# Editing a minibinder against an aminoglycoside nucleotidyltransferase

The surface this binder covers runs from the end of a helix across several strands and their neighboring loops. It mixes hydrophobic side chains, acidic groups and exposed backbone, and it belongs to an aminoglycoside nucleotidyltransferase from Cyanophyceae.

Target sequence: MNDAVSENHIQALKFIIPIFEEHNITYRITGGLAGNLYGSHWELHDIDIEVARKDIELVAELFKEYIAIDLMRIVDDEFDLFMMTLVIHGVDVEINQAEEAFIYHHDTPVKLDDDLSVFNTFYYEGLRLKVKPLKQIIEYKELLGRHQDVIDLITLTS

The binder has 63 residues and three helices.

Starting design: MSEEEKRLVKEHRELARELVKEFSLEVVMRFVKEYREAKPKGAEEMLEFLKAFIERAEKERKQ

Predicted structure:
């Protein structure tokens, strides 16, 4: 059972994805939602979507009424990337620029995969979703040292 | 999304812009980190979280 995804998450997706499709936004779902789509039971908080640099300013314009934190560079102990935060139906939606995104492995930056033409398609709640390949999610979880997450994902091999 | 939620989100955006303008990058990144750890749910909690953060940051600046 994939009950981690709430009705509010579904409503946020039903608002976002049709608009992305209408405007040919290049994107992939990643993070906890991607894990849930592959079958994990992780608790879901925000929706994480990576978007091509060529499209991210258009996304900001299309969703301008929902921006809680403007697009800016975010640097913490795990990530160095550009991101904006939307709130839609009470759900945080974190939209990051796919290009120039880095994670830290033992204080060394490692560039994340940014080829958004590579994805798996999921049909979920009447939506067609483009999702980051499971292997790529496992890889970045390994680099971050998220060992339990890696174990959880490996058991979901399709 | 309700018109009230849209107003709260707009207020949050404007206040977040003020945070970025008035405080150092280090303080702003601390806000982002604390926000992501606290995970406020919905626009009202999000806005209250930001207001509380700014209040604390202002007190620290006065010390």
């Amino acid at each position: 059972m994939n009950d981690a995804v709430s009705e509010n998450h579904i409503q946020a997706l039903k608002f976002i994805i049709p608009i992305f499709e209408e405007h040919n936004i290049t994107y992939r779902i990643t993070g906890g939602l991607a894990g849930n789509l592959y079958g994990s039971h992780w608790e879901l908080h925000d929706i994480d979507i990576e978007v091509a640099r060529k499209d991210i300013e258009l996304v900001a314009e299309l969703f301008k009424e929902y921006i809680a934190i403007d697009l800016m560079r975010i640097v913490d102990d795990e990530f160095d990337l550009f991101m904006m935060t939307l709130v839609i139906h009470g759900v945080d939606v974190e939209i990051n620029q796919a290009e120039e995104a880095f994670i830290y492995h033992h204080d060394t930056p490692v560039k994340l995969d940014d080829d958004l033409s590579v994805f798996n398609t999921f049909y979920y709640e009447g939506l067609r979703l483009k999702v980051k390949p499971l292997k790529q999610i496992i890889e970045y979880k390994e680099l971050l040292g998220r060992h339990q997450d890696v174990i959880d994902l490996i058991t979901l091999t399709s | 999304m309700s018109e009230e939620e849209k107003r709260l989100v707009k207020e949050h955006r404007e206040l977040a812009r003020e945070l970025v303008k008035e405080f150092s990058l280090e303080v702003v990144m601390r806000f982002v980190k604390e926000y992501r750890e606290a995970k406020p749910k919905g626009a009202e909690e999000m806005l209250e979280f930001l207001k509380a953060f700014i209040e604390r940051a202002e007190k620290e600046r006065k010390q």

Each variant is built on the running best, initially the starting design. All structures and binding outcomes here are computational estimates, and none has been measured.

## 1. Ala16 to Thr

This variant behaves in the predictions much like the running best. In the binder's first helix, Ala16 only grazes target Ala68, whereas threonine hydrogen bonds to its backbone. Binder Met1 meanwhile loses contact with target Ile88, which may offset the gain. The edit is set aside.

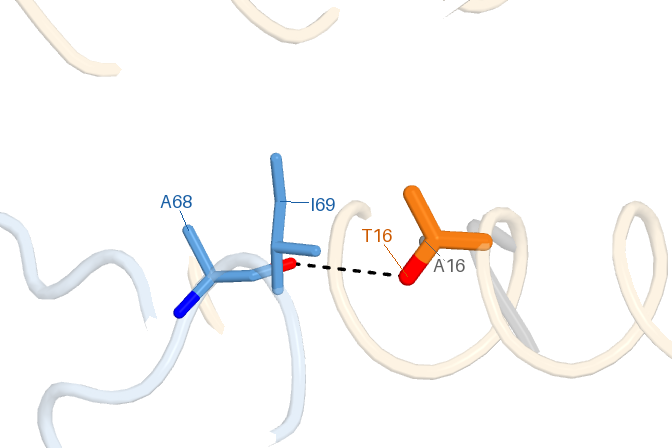
Ala16 to Thr near target Ala68 and Ile69, with the old side chain gray, the new one orange and target residues blue. These views use one predicted model apiece and draw its polar contacts as dashes; the discussion ignores those that don't recur across predictions.

## 2. Met29 to Tyr

With Met29 to Tyr, predicted binding improves over the running best. Both side chains rest against target Ile74 and Val75 from the second helix, but the ring may offer them a broader, firmer surface. Elsewhere, binder Val28 gains contact with target Met72, and binder Met46 leaves target Ala68. Tyr29 is carried forward.

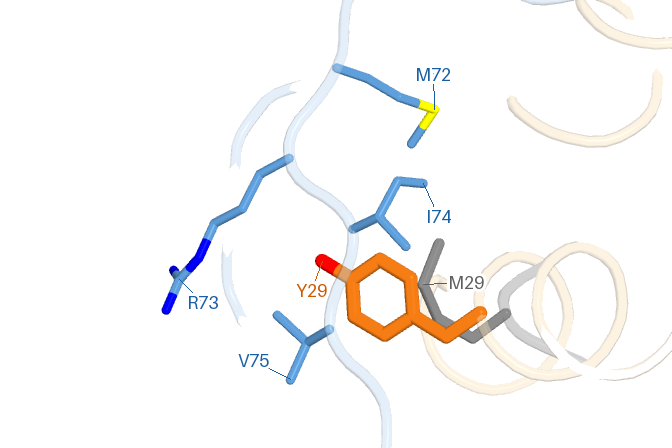
Met29 to Tyr beside target Met72 through Val75.

## 3. His12 to Phe

The His12 to Phe variant is predicted to be much the weaker binder. His12, in the first helix, lies against target Ala68 and Ile69 and hydrogen bonds to the Ala68 backbone. Phenylalanine's ring cannot make that bond, which may be why no reliable bound arrangement emerges.

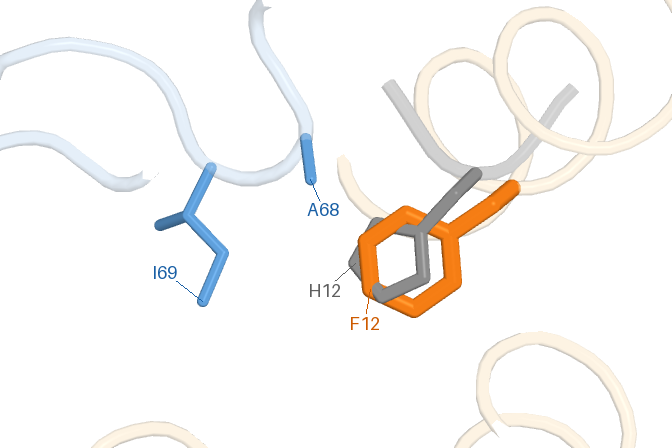
His12 to Phe near target Ala68 and Ile69.

## 4. Val28 to Met

The modelled interface after Val28 to Met is far less stable. Valine in the second helix touches target Met72, while the variant has no dependable placement. A longer side chain may crowd this spot, though there are no contacts to confirm it.

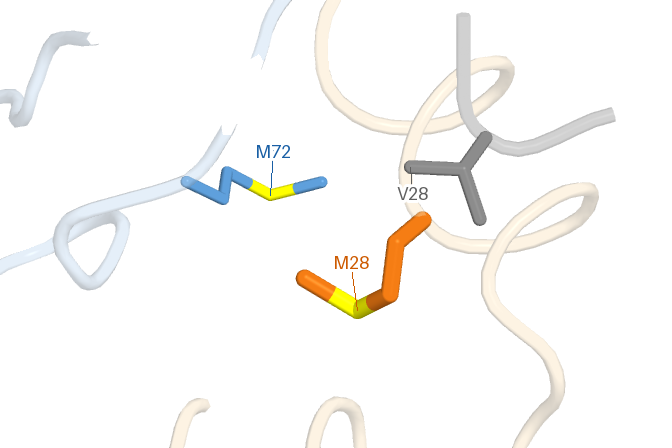
Val28 to Met next to target Met72.

## 5. Tyr35 to Arg and Met46 to Lys

This variant is expected to bind more avidly than the running best. In the second helix, Arg35 replaces tyrosine's hydrogen bond to target Asp92 with a salt bridge. In the third, Lys46 keeps methionine's contact with target Val87, touches Asp92 and hydrogen bonds to the target's Gly90 backbone. Binder Arg13 loses its packing against target Asp70.

Positive charge plausibly suits the area around Asp92, but neither edit can be credited alone. Both are carried forward.

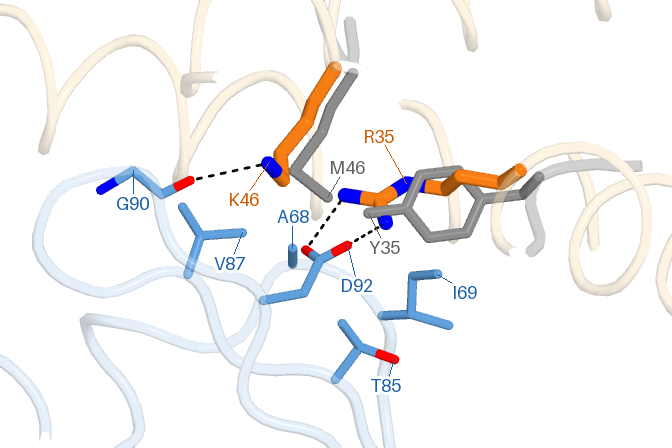
Tyr35 to Arg and Met46 to Lys, with target residues including Val87, Gly90 and Asp92.

## 6. Tyr29 to Gln

Tyr29 to Gln behaves as a badly compromised binder in the predictions. Glutamine still touches target Ile74 and adds hydrogen bonds to the target backbone at Arg73 and Val75, but gives up tyrosine's packing against Val75. Binder Lys46 even gains a salt bridge to target Asp92. Hydrophobic coverage seems to matter more here than extra polar bonds, which must compete with water.

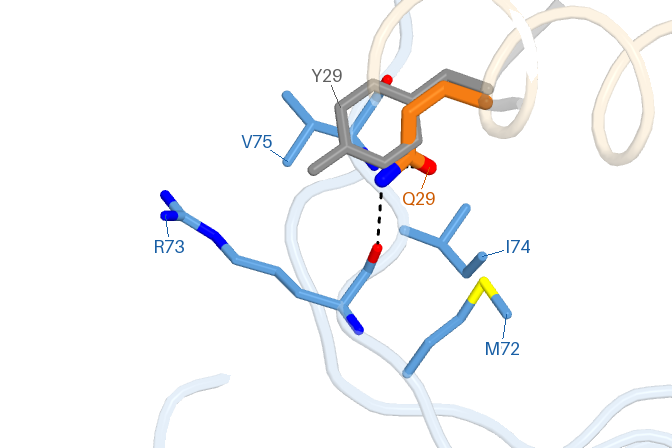
Tyr29 to Gln beside target Met72 through Val75.

## 7. Arg13 to Asn and Ala43 to Ile

With these edits, predicted binding deteriorates sharply. Arg13, in the first helix, bonds to the backbone of target Lys64, lies along Ile67 and Ala68, and pairs with Asp70. Ala43, in the third, skims target Val87 and Gly90.

The variant sits elsewhere, with Asn13 touching target Thr155 and bonding to the backbone of Leu156, which binder Ile43 brushes. Either the lost arginine or the added bulk could drive the move.

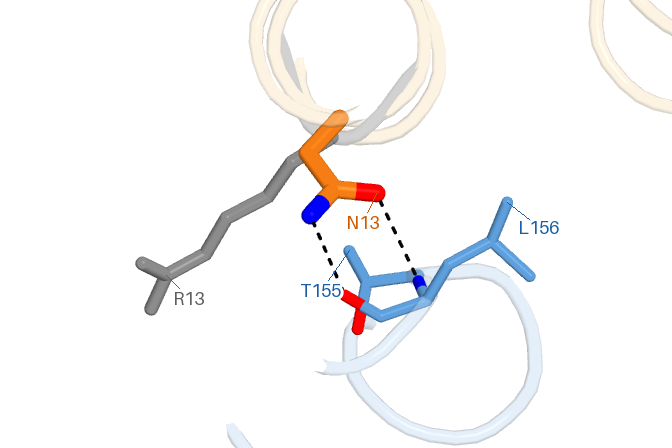
Arg13 to Asn near target Thr155 and Leu156, with the old binder laid onto the new pose.

## 8. Gly42 to Gln

Built from the running best, Gly42 to Gln is computed to be far weaker. This binder loop glycine hardly reaches target Gly90, and with glutamine no convincing complex forms. The loop may accommodate a long side chain poorly, but the contacts leave the cause open.

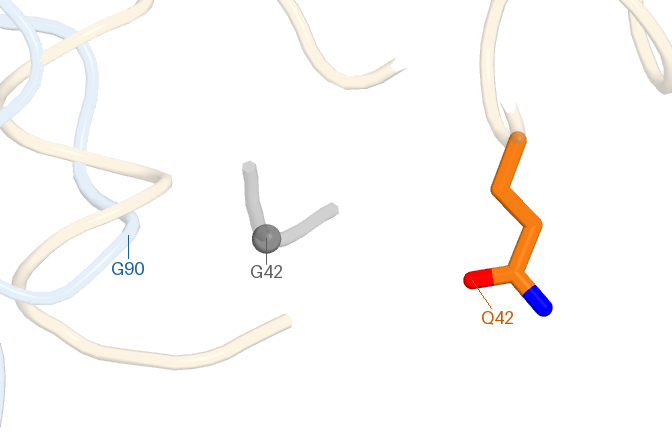
Gly42 to Gln near target Gly90, with the variant laid onto the earlier pose.

## 9. Glu5 to Pro and Arg13 to Met

After these edits, the predicted interface is much less stable, with no trustworthy placement. Proline removes the side chain at a position that bonds to target Gly90's backbone, and may disturb the first helix. Methionine cannot reproduce Arg13's salt bridge to target Asp70. Either could be responsible.

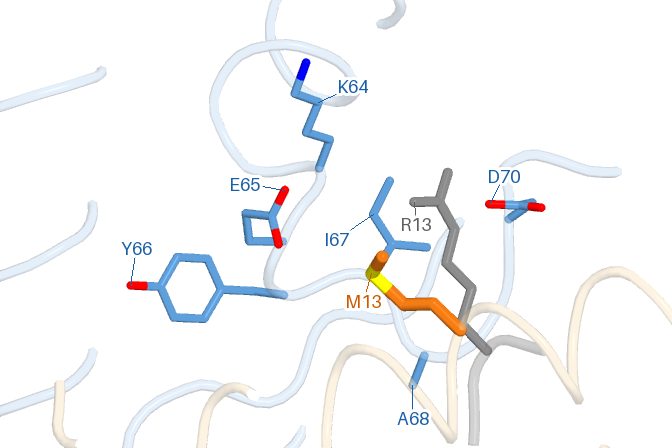
Arg13 to Met with target Lys64 through Ala68 and Asp70.

## 10. Val9 to Phe

The Val9 to Phe variant is expected to bind far less avidly. Valine in the first helix nestles among target Tyr66, Ala68 and Val87, while phenylalanine retains only Val87. Binder Met1, His12 and Arg13 also lose packing contacts. New contacts, including binder Phe31 against target Ile69, apparently do not compensate. The ring is probably too large and shifts its neighbors.

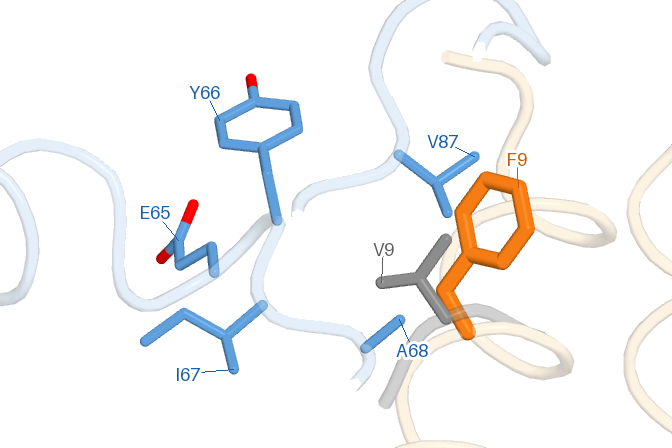
Val9 to Phe with target Glu65 through Ala68 and Val87.

## 11. His12 to Val and Leu25 to Phe

This variant is modelled as a severely compromised binder without a reliable position on the target. Valine cannot supply His12's hydrogen bond to target Ala68, and phenylalanine enlarges a second-helix residue that only brushes target Met72. The result echoes variant 3, although Phe25 may contribute.

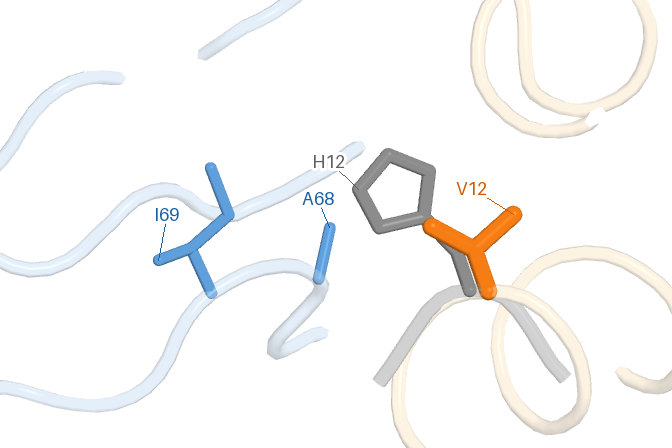
His12 to Val near target Ala68 and Ile69, overlaid on the earlier pose.

## 12. His12 to Phe

When His12 to Phe is repeated with binder Arg35 and Lys46 present, predicted binding again deteriorates steeply. No credible complex appears, suggesting that those residues cannot make up for histidine's bond to target Ala68.

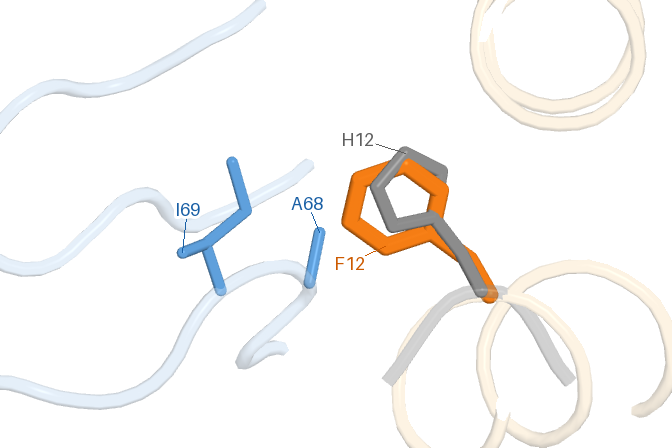
His12 to Phe near target Ala68 and Ile69, overlaid on the earlier pose.

## 13. Met1 to Thr and Arg13 to Phe

This variant is predicted to be much weaker than the running best, and its placement is uncertain. Threonine shortens the binder's first residue, which rests on target Tyr66, Ile88 and His89. Phenylalanine lacks the charge and hydrogen bond donors that Arg13 offers target Asp70 and Lys64. The two effects cannot be separated.

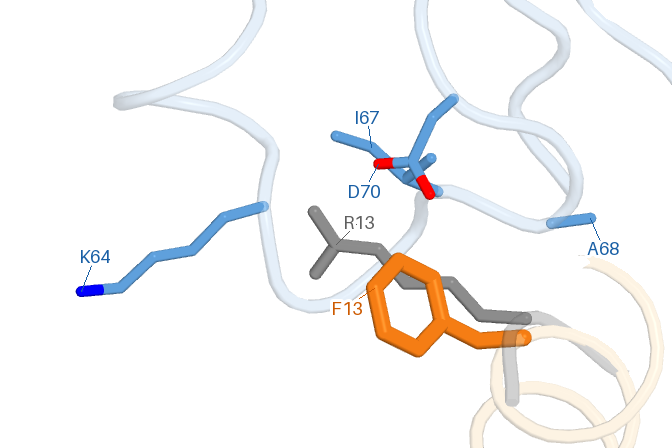
Arg13 to Phe with target Lys64, Ile67, Ala68 and Asp70, overlaid on the earlier pose.

## 14. Ala16 to Arg and Lys33 to Leu

The computed interface after these edits is far less stable, with no well-defined docking. Arginine may be too big where Ala16 skims target Ala68 and Ile69. Leucine, in the second helix, cannot keep Lys33's salt bridges to target Asp77 and Glu78. Crowding, lost charge or both could explain it.

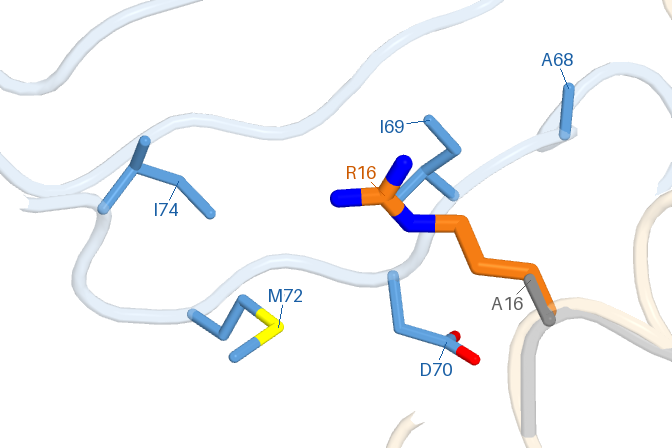
Ala16 to Arg with target Ala68 through Asp70, Met72 and Ile74, overlaid on the earlier pose.

## 15. Ala16 to Thr

The Ala16 to Thr variant is now expected to bind more avidly than the running best. As in variant 1, a glancing contact becomes a hydrogen bond to target Ala68's backbone. This time, binder Arg13 also gains bonds to the target backbone at Glu65 and Ile67 while losing its salt bridge to Asp70, against which binder Arg17 now packs. Binder Val9 and His12 each shed some packing.

The same edit was neutral earlier, so its value seems to depend on the surrounding design. Thr16 is carried forward.

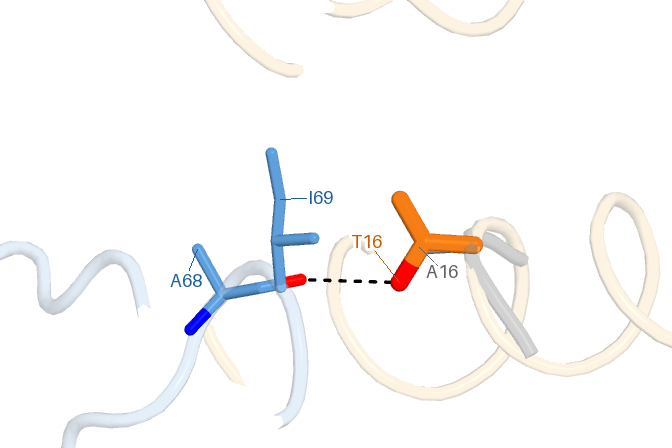
Ala16 to Thr near target Ala68 and Ile69.

## 16. Gly42 to Thr

Gly42 to Thr behaves in the predictions about as well as the running best. Threonine, like glycine, scarcely meets target Gly90. The loop therefore appears to tolerate a short side chain, despite the result with glutamine. Glycine stays.

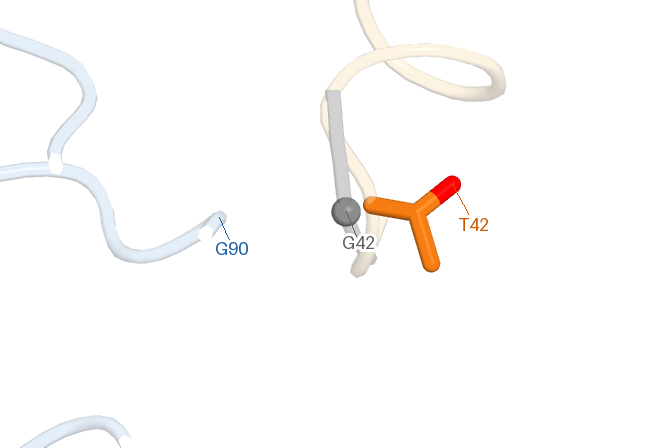
Gly42 to Thr near target Gly90.

## What this target wants

The best design overall carries Ala16 to Thr, Met29 to Tyr, Tyr35 to Arg and Met46 to Lys. It is predicted to bind far better than the starting design, with a confidently modelled interface.

Final design: MSEEEKRLVKEHRELTRELVKEFSLEVVYRFVKERREAKPKGAEEKLEFLKAFIERAEKERKQ

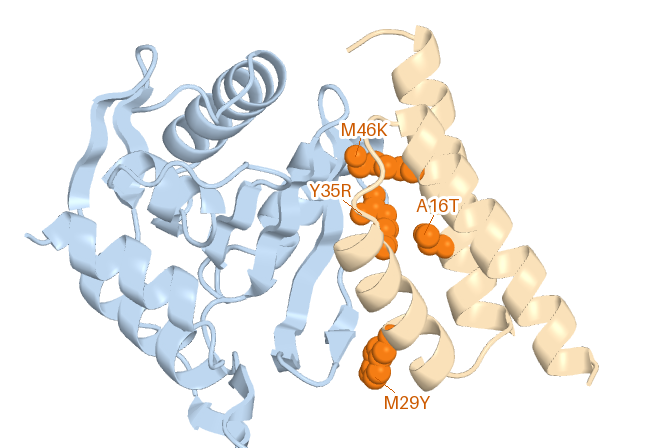
The final complex, with the target pale blue, the binder pale orange and side chains that differ from the start as orange spheres.

The predictions favor a first helix that hydrogen bonds to the target's backbone between Lys64 and Ala68, using binder His12, Arg13 and Thr16. The evidence for His12 is direct, while Arg13 is only ever replaced alongside another residue.

They also favor hydrophobic side chains sized to their sites: compact valines at binder positions 9 and 28, and tyrosine at 29 over target Ile74 and Val75. Positive residues face the acidic patches, with binder Lys33 at target Asp76 through Glu78, and binder Arg35 and Lys46 near target Asp92.

They disfavor extra bulk at binder positions 9 and 28, a nonpolar residue at 12, and glutamine at 29 or 42.